Engineer: The target is an HTH MerR-type domain-containing protein from Lactobacillaceae, and the binder is a 64-residue minibinder.

Target sequence: MNTSSYTIRYYEKEGLLKPNKENGQRIYDDHDVLWFQFLQHLKGAGLSLFEMKQYVDWRSQGDCTIEQRQNLLKTKRNELEEQIRLQQEHLQIVTDKIDFYDAQKNHTVTTDFETFRKQQHAD

Starting binder: VSAFDKGKTPALRRRDRRRARRVVRRGVRQMRRMRRQGASEDAIADYLARFVERNNRIRMALMP

This is the structural model for those sequences.
């Protein structure tokens, strides 16, 4: 199964993507490319299908829904920022473990990892 | 002004938008060529999805 074409057909089924037809065949123009890219950014930001449809519906209502659209995106921004912070913590732990093994190989540490890590981050 | 455009002059922003538009049109032309060559709608949709993924880091204007 080709998951890429599945996503395009799914968005078309759900009304999120509406390409024109020429001679009974779908034609994707530059508007469709940019719109699909935007939908993929929303999905990557963590919007569910329901939230994406809600955003699109608010957009169709015009400027009176700008605040609602902005608030949804602010919530997703905050969620993404927290995910980045957590991943940075994971990276730091891995980095500290690598440094700990380097110190062990060079015989410059005799403590356990937990003590080593505390000493590396004592400001 | 997005983080992508931070620190750019208006002339630089216009140039970046022109570059982005050229990339999009290249993808559109390829899909039209595939259609003329008899590619299935699924093959063309697959190309669209891969094209957008490949060019995800290129800033493109959102349609209103």
């Amino acid at each position: 199964m080709n998951t890429s074409s599945y996503t395009i057909r799914y968005y078309e089924k759900e009304g999120l993507l509406k390409p024109n037809k020429e001679n009974g065949q779908r034609i994707y123009d530059d508007h469709d490319v940019l719109w699909f890219q935007f939908l993929q950014h929303l999905k990557g930001a963590g919007l569910s299908l329901f939230e994406m449809k809600q955003y699109v519906d608010w957009r169709s209502q015009g400027d009176c829904t700008i605040e609602q659209r902005q608030n949804l995106l602010k919530t997703k921004r905050n969620e993404l920022e927290e995910q980045i912070r957590l991943q940075q913590e994971h990276l730091q732990i891995v980095t500290d473990k690598i440094d700990f093994y380097d110190a062990q190989k060079n015989h410059t540490v005799t403590t356990d990892f937990e003590t080593f890590r505390k000493q590396q981050h004592a400001d | 002004v997005s983080a992508f455009d931070k620190g750019k002059t208006p002339a630089l922003r216009r140039r970046d938008r022109r570059r982005a538009r050229r990339v999009v049109r290249r993808g559109v032309r390829q899909m039209r060529r595939m259609r003329r060559q008899g590619a299935s709608e699924d093959a063309i949709a697959d190309y669209l999805a891969r094209f957008v993924e490949r060019n995800n880091r290129i800033r493109m204007a959102l349609m209103p």

How does it sit?

Analyst: All structures and binding effects here are computed, not measured. The binder lays two helices against the target. From the first, Val24, Val28 and Met31 cover the target's Tyr28, Asp29, Asp30, Val33 and Leu34, while Arg35 reaches a target loop. From the second, Leu48, Ala49, Phe51 and Val52 meet a largely hydrophobic patch around the target's Ile8, Val33 and Phe36. Binder Glu41 and Asp42 pair with target Arg26 and Arg9.

Engineer: The first trial is Arg35→Lys. The arginine hydrogen-bonds to the target's Gln25 and Glu22 backbone and rests against Ile27. Would lysine hold the target more firmly?

Analyst: No, about as firmly, by prediction. Lysine keeps those interactions, so another long, positive side chain seems to serve. The starting design remains the baseline, the best so far.

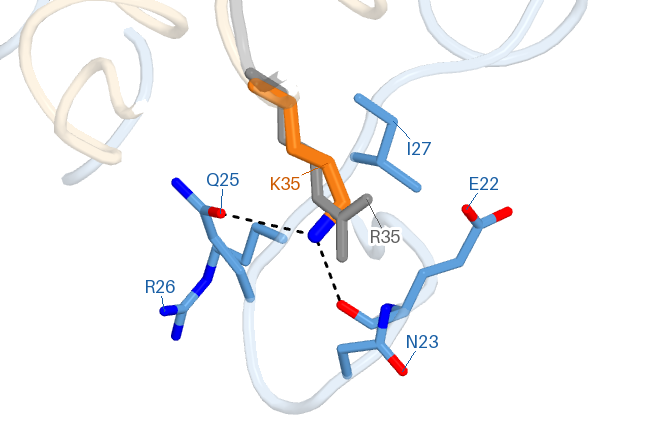
Arg35→Lys near target Glu22, Gln25 and Ile27, with the old side chain gray, the new one orange and target residues blue. Throughout, dashed lines are the polar contacts of just the one model drawn; the text counts only contacts that most of the models share.

Engineer: Binder Ala45 touches target Ser5 and Ile8, and Leu48 touches Ile8, Tyr28 and Val33. With Ala45→Ile and Leu48→Met, would binding suffer?

Analyst: No, it is predicted to hold steady. Isoleucine also reaches the target's Arg9, Arg26 and Tyr28, and methionine adds Asp32 and Phe36. The extra contact brings no advantage, so neither mutation is kept.

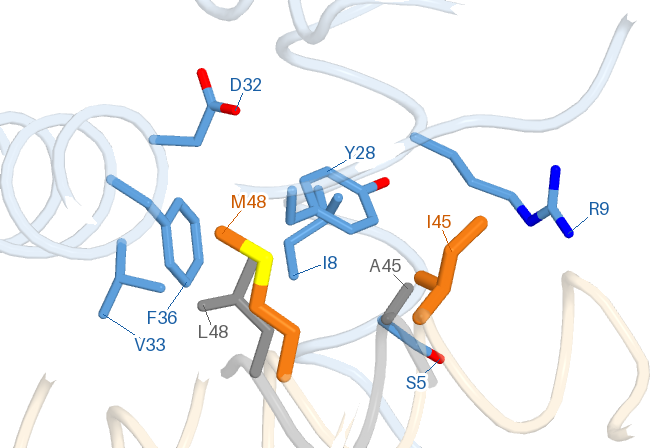
Ala45→Ile and Leu48→Met among target Ile8, Arg9, Tyr28, Val33 and Phe36.

Engineer: Binder Asp42 forms a salt bridge with target Arg9, and Asp46 hydrogen-bonds to Asn2. How does Asp42→Glu with Asp46→Glu fare against the baseline?

Analyst: About equally in the model. Glu42 keeps the bridge and bonds to target Ser5, while Glu46 trades Asn2 for the Ser5 backbone. The longer acids apparently do equivalent work, and the baseline stands.

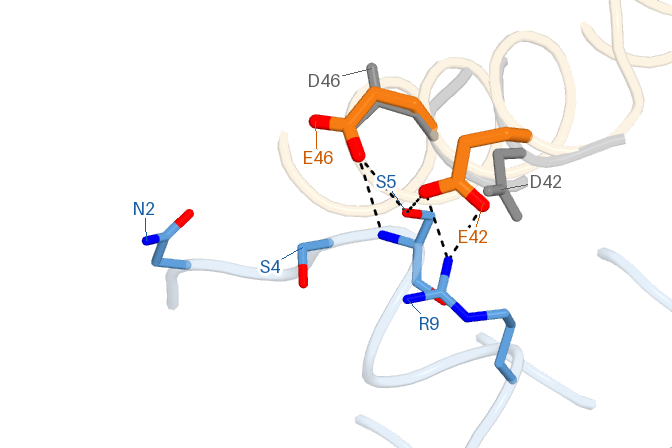
Asp42→Glu and Asp46→Glu beside target Asn2, Ser5 and Arg9.

Engineer: Back to the binder's Arg35, bonded to target Glu22 and Gln25. Is binding better with Arg35→Trp?

Analyst: No, predicted binding is about the same. Tryptophan gives up those hydrogen bonds and lies against the target's Glu22, Asn23, Gln25 and Ile27. Its broad ring may compensate for them. Arginine stays.

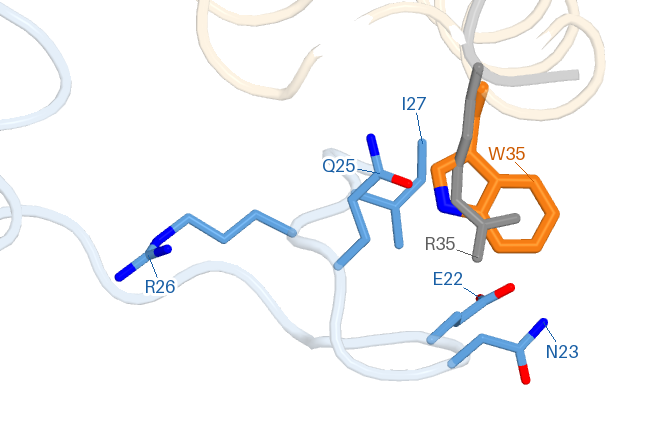
Arg35→Trp beside target Glu22, Asn23, Gln25 and Ile27.

Engineer: Next is Ala45→Asp, replacing the methyl group next to target Ser5 and Ile8. Would that tighten the binder's hold?

Analyst: Yes, the predicted hold is firmer, and this becomes the baseline. Aspartate keeps those contacts, forms salt bridges with target Arg9 and Arg26, and hydrogen-bonds to Tyr28. Isoleucine reaches the same residues in the earlier pair without a gain, which suggests that complementary charge and hydrogen bonding matter more here than filling space.

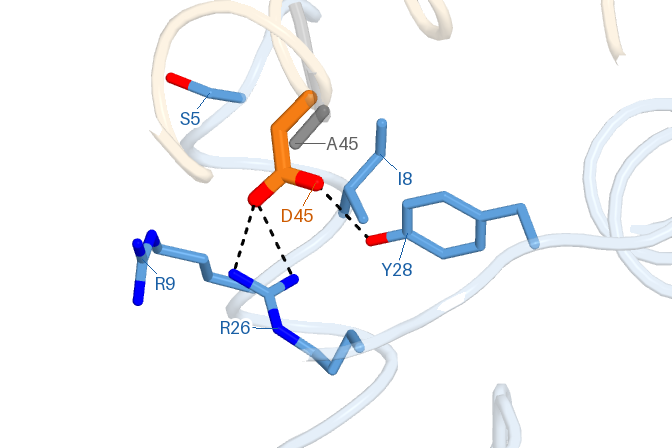
Ala45→Asp among target Ser5, Ile8, Arg9, Arg26 and Tyr28.

Engineer: Binder Glu41 leans on target Gln25 and holds Arg26 through a salt bridge and a hydrogen bond to its backbone. Met63 now touches target His31 and Trp35. Would Glu41→Ser with Met63→Ala hurt binding?

Analyst: Yes, binding is expected to suffer, so both are dropped. Serine only grazes Arg26, and alanine has no lasting contact. The binder also loses its Arg35 bond to Glu22 and its Asp45 bridge to Arg9. Either mutation could contribute.

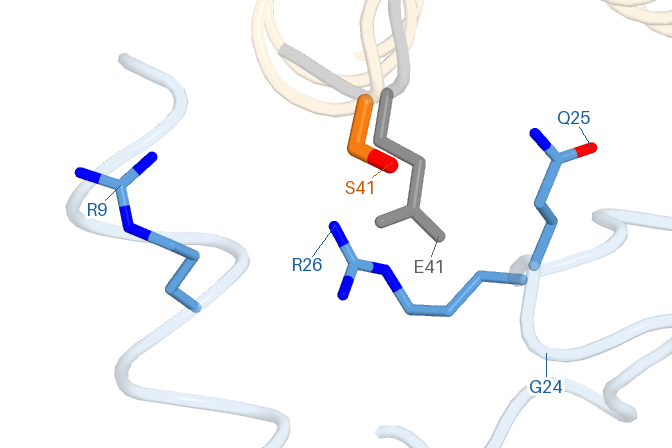
Glu41→Ser near target Arg9, Gln25 and Arg26.

Engineer: How does Glu41→Ala compare, changing only that partner of target Gln25 and Arg26?

Analyst: It fares worse in the prediction and is set aside. Alanine just brushes Gln25 and cannot bond to Arg26, and binder Asp45 again loses Arg9. New contacts farther along the binder do not compensate, so the grip on this target loop appears important.

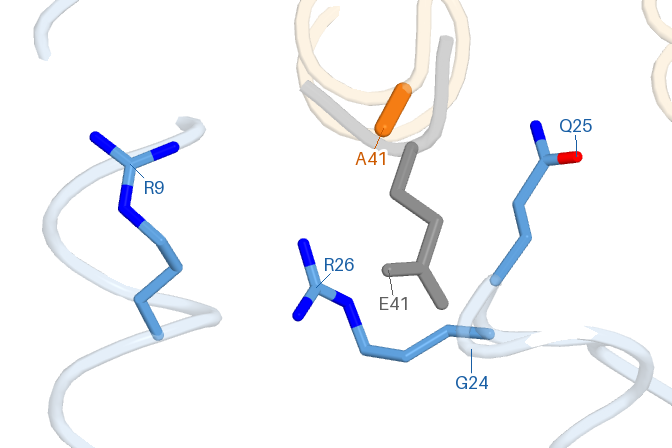
Glu41→Ala near target Arg9, Gln25 and Arg26.

Engineer: Does Glu41→Gly, removing the side chain that holds target Arg26 altogether, give better binding?

Analyst: No, the computed binding is worse, and glutamate stays. Glycine hardly meets Gln25, and the binder's Arg35 and Asp45 lose their links to Glu22 and Arg9. The missing bonds to Arg26 are a likely cause, and glycine may also loosen the helix.

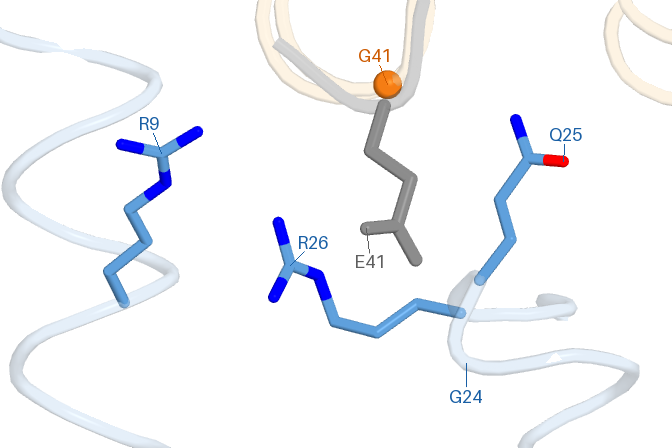
Glu41→Gly near target Arg9, Gln25 and Arg26.

Engineer: Now Glu41→Tyr, at that same Arg26 contact, comes with Ile58→Leu. The isoleucine has a backbone hydrogen bond with target Gln37. Would the pair grip more firmly?

Analyst: No, far less firmly, by prediction, and neither is kept. Tyrosine rests on Gln25 without bonding to Arg26, Leu58 has no steady partner, and binder Asp45 loses Arg9. Bulk seems no substitute for the bonds to Arg26, though the leucine may share the blame.

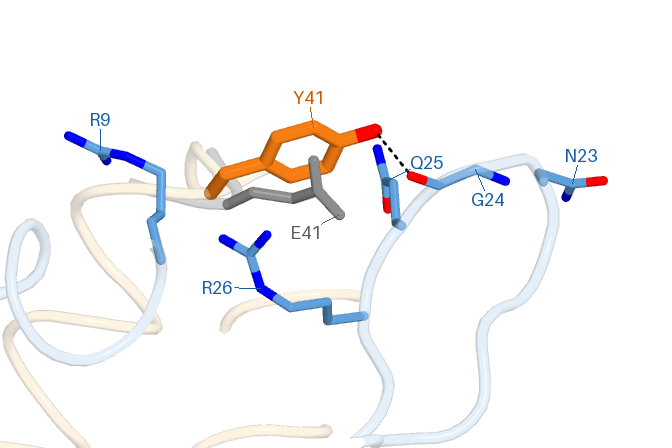
Glu41→Tyr near target Asn23, Gln25 and Arg26.

Engineer: Binder Arg13, in the first helix, has no stable contact with the target. Would Arg13→Gln weaken binding?

Analyst: No, it is expected to hold steady. Glutamine makes no stable contact either, as fits a position outside the interface. The baseline is unchanged.

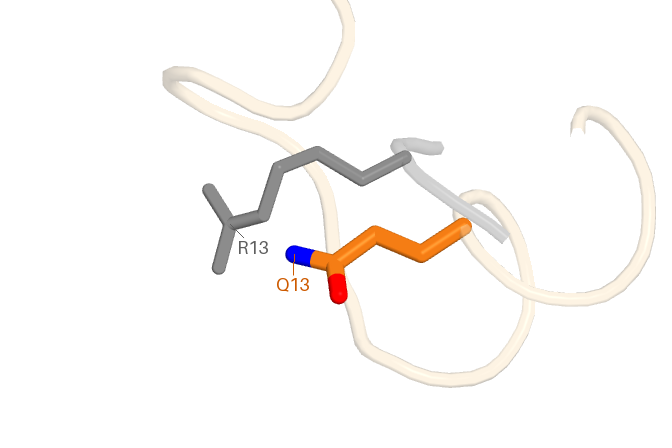
Arg13→Gln, with no target residue close enough to draw.

Engineer: Binder Asn56 only skims target Gln37, and the binder's Arg59 has no steady partner. How do Asn56→Asp and Arg59→Leu fare together?

Analyst: Far better in the model, and both join Asp45 in the new baseline. Asp56 hydrogen-bonds to target Gln37 and His41, and Leu59 nestles against Gln37. Binder Met60 and Leu62 also settle onto target His41 and Leu34, and Ala49 onto Phe36. The pair probably anchors the end of the second helix, but the credit cannot be divided between them.

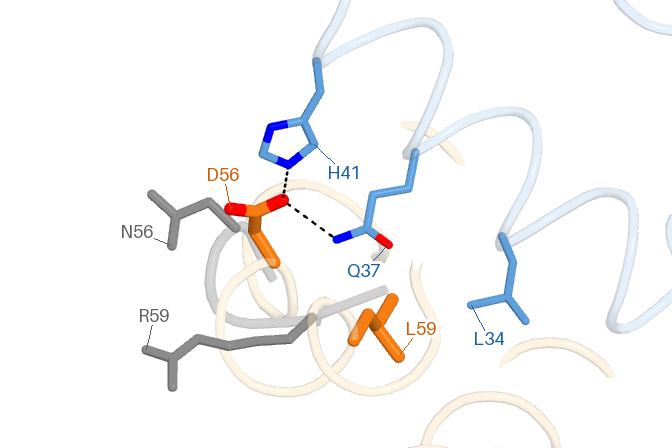
Asn56→Asp and Arg59→Leu beside target Leu34, Gln37 and His41.

Engineer: Binder Glu41 still holds target Arg26 by backbone and side chain, and Asp46 bonds to Asn2. Is binding better with Glu41→Gln and Asp46→Asn?

Analyst: No, it is predicted to be about the same, so the acids stay. Gln41 loses the salt bridge but keeps the hydrogen bond to Arg26's backbone, while Asn46 shifts to the backbone of target Ser5. Serine, alanine, glycine and tyrosine all lack that Arg26 bond, so it may matter more than the charge, although this baseline differs and two residues change.

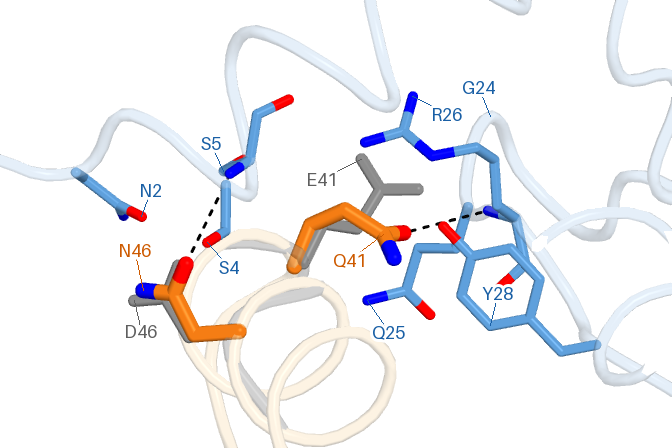
Glu41→Gln and Asp46→Asn near target Asn2, Ser5, Gln25 and Arg26.

Engineer: Take Asp46→Thr and Met63→Ser. The aspartate bonds to target Asn2, and the methionine now lies on Phe38 and His41. Would the hold be firmer?

Analyst: No, the modelled hold is similar, and neither is adopted. Threonine preserves the Asn2 bond, serine loses steady contact, and binder Asp42 loses its bridge to Arg9. Those lost contacts appear dispensable here.

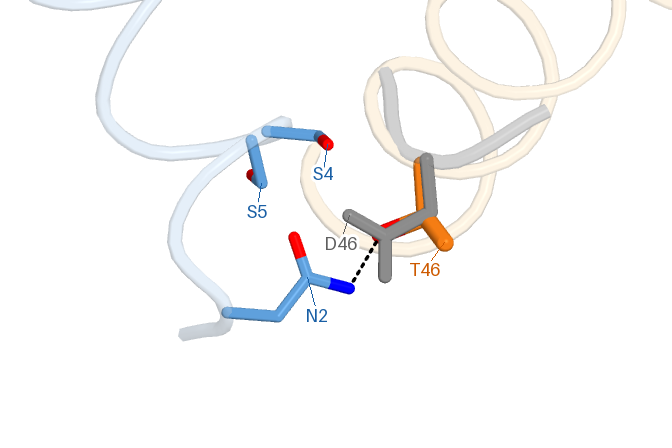
Asp46→Thr beside target Asn2, Ser4 and Ser5.

Engineer: Binder Val28 sits against target Asp29 and Asp30. Arg35 bonds to Glu22 and Gln25, now with a salt bridge to Glu22, and touches Ile27. Would binding suffer with Val28→Glu and Arg35→Met?

Analyst: Yes, predicted binding suffers greatly, and both are discarded. Neither new residue keeps steady contact, and binder Val24, Ala49 and Leu59 lose contacts too. Glutamate may be repelled by the two aspartates. The earlier tolerance of lysine and tryptophan at 35 supports that reading, but methionine is not tested alone.

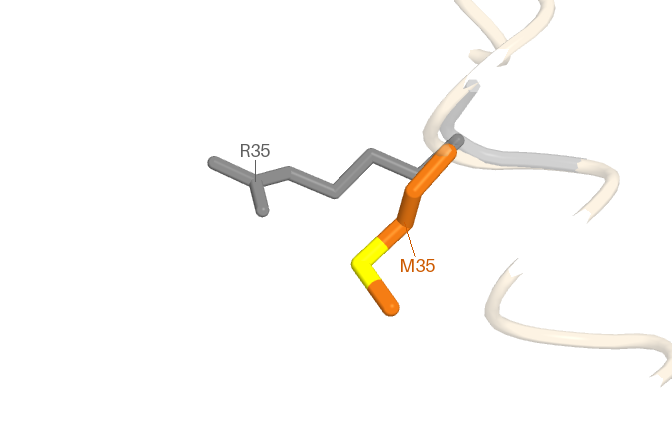
Arg35→Met, with the old binder laid onto the new pose and no target residue close enough to draw.

Engineer: Binder Ile44 leans on target Tyr28. How does Ile44→Val compare with the baseline?

Analyst: About equally, as computed. Valine still reaches Tyr28, which seems sufficient, although binder Arg35 loses Ile27 and its bond to the Glu22 backbone. Isoleucine stays.

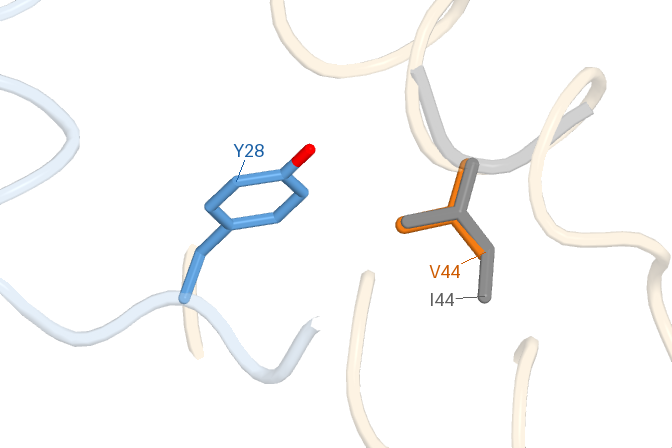
Ile44→Val beside target Tyr28.

Engineer: The binder's terminal Pro64 touches target Trp35 and Phe38. Does Pro64→Tyr improve binding?

Analyst: No, the prediction is about the same, so proline stays. Tyrosine keeps both contacts, hydrogen-bonds to target His31, and reaches Leu34 and the target's Arg59. Meanwhile, binder Leu48 and Leu59 lose Phe36 and Gln37, which may offset the gains.

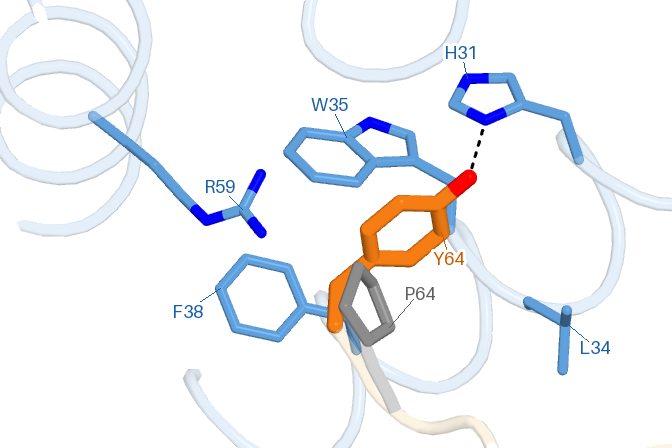
Pro64→Tyr among target His31, Leu34, Trp35, Phe38 and Arg59.

Engineer: Binder Leu48 sits among target Ile8, Tyr28, Val33 and Phe36. Would Leu48→Phe hold on more firmly?

Analyst: No, about as firmly in the model, and leucine stays. The ring keeps those neighbors and adds target Asp32, while binder Val24 and Pro64 lose Leu34 and Trp35. As with methionine, the patch seems to accept a different hydrophobic shape without rewarding it.

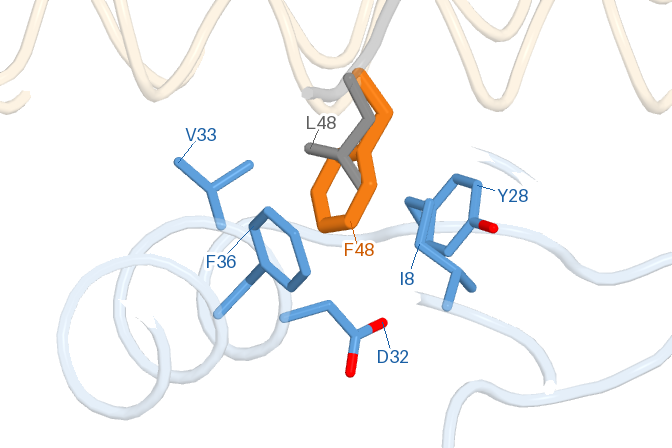
Leu48→Phe among target Ile8, Tyr28, Asp32, Val33 and Phe36.

Engineer: Which design comes out best overall?

Analyst: The one carrying Ala45→Asp, Asn56→Asp and Arg59→Leu. It is predicted to bind far better than the start, with a confidently modelled interface.

Final binder: VSAFDKGKTPALRRRDRRRARRVVRRGVRQMRRMRRQGASEDAIDDYLARFVERNDRILMALMP

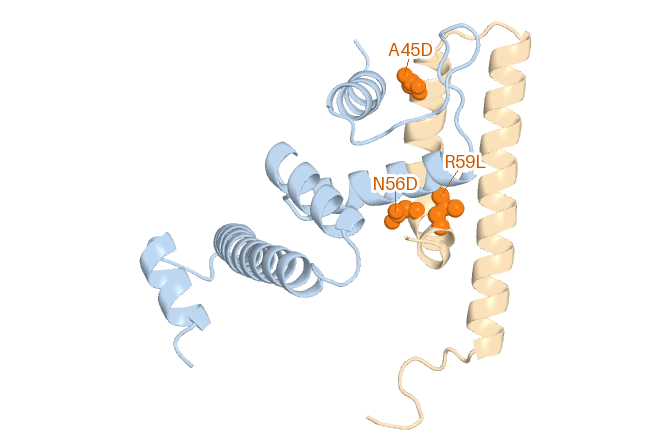
The whole final complex, with the target pale blue, the binder pale orange and the side chains that differ from the start as orange spheres.

Engineer: What does this target want from a binder?

Analyst: The predictions favor a hydrophobic center with well-matched polar groups at either end. Binder positions 24, 31, 44, 48, 49, 51 and 52 supply nonpolar contact around target Ile8, Tyr28, Val33, Leu34 and Phe36, and extra bulk at 48 adds nothing evident.

At one end, they favor aspartate at binder position 45, which in the final model pairs with target Arg26 and bonds to Tyr28, and glutamate or perhaps glutamine at 41 to reach Arg26's backbone. At the other, they favor Asp56 and Leu59 together, against target Gln37 and His41. Binder positions 35, 46, 63 and 64 allow some variety.

They disfavor tiny side chains at 41, and probably tyrosine there too. They also warn against combining Glu28 with Met35, most plausibly because it puts an acid beside the target's Asp29 and Asp30.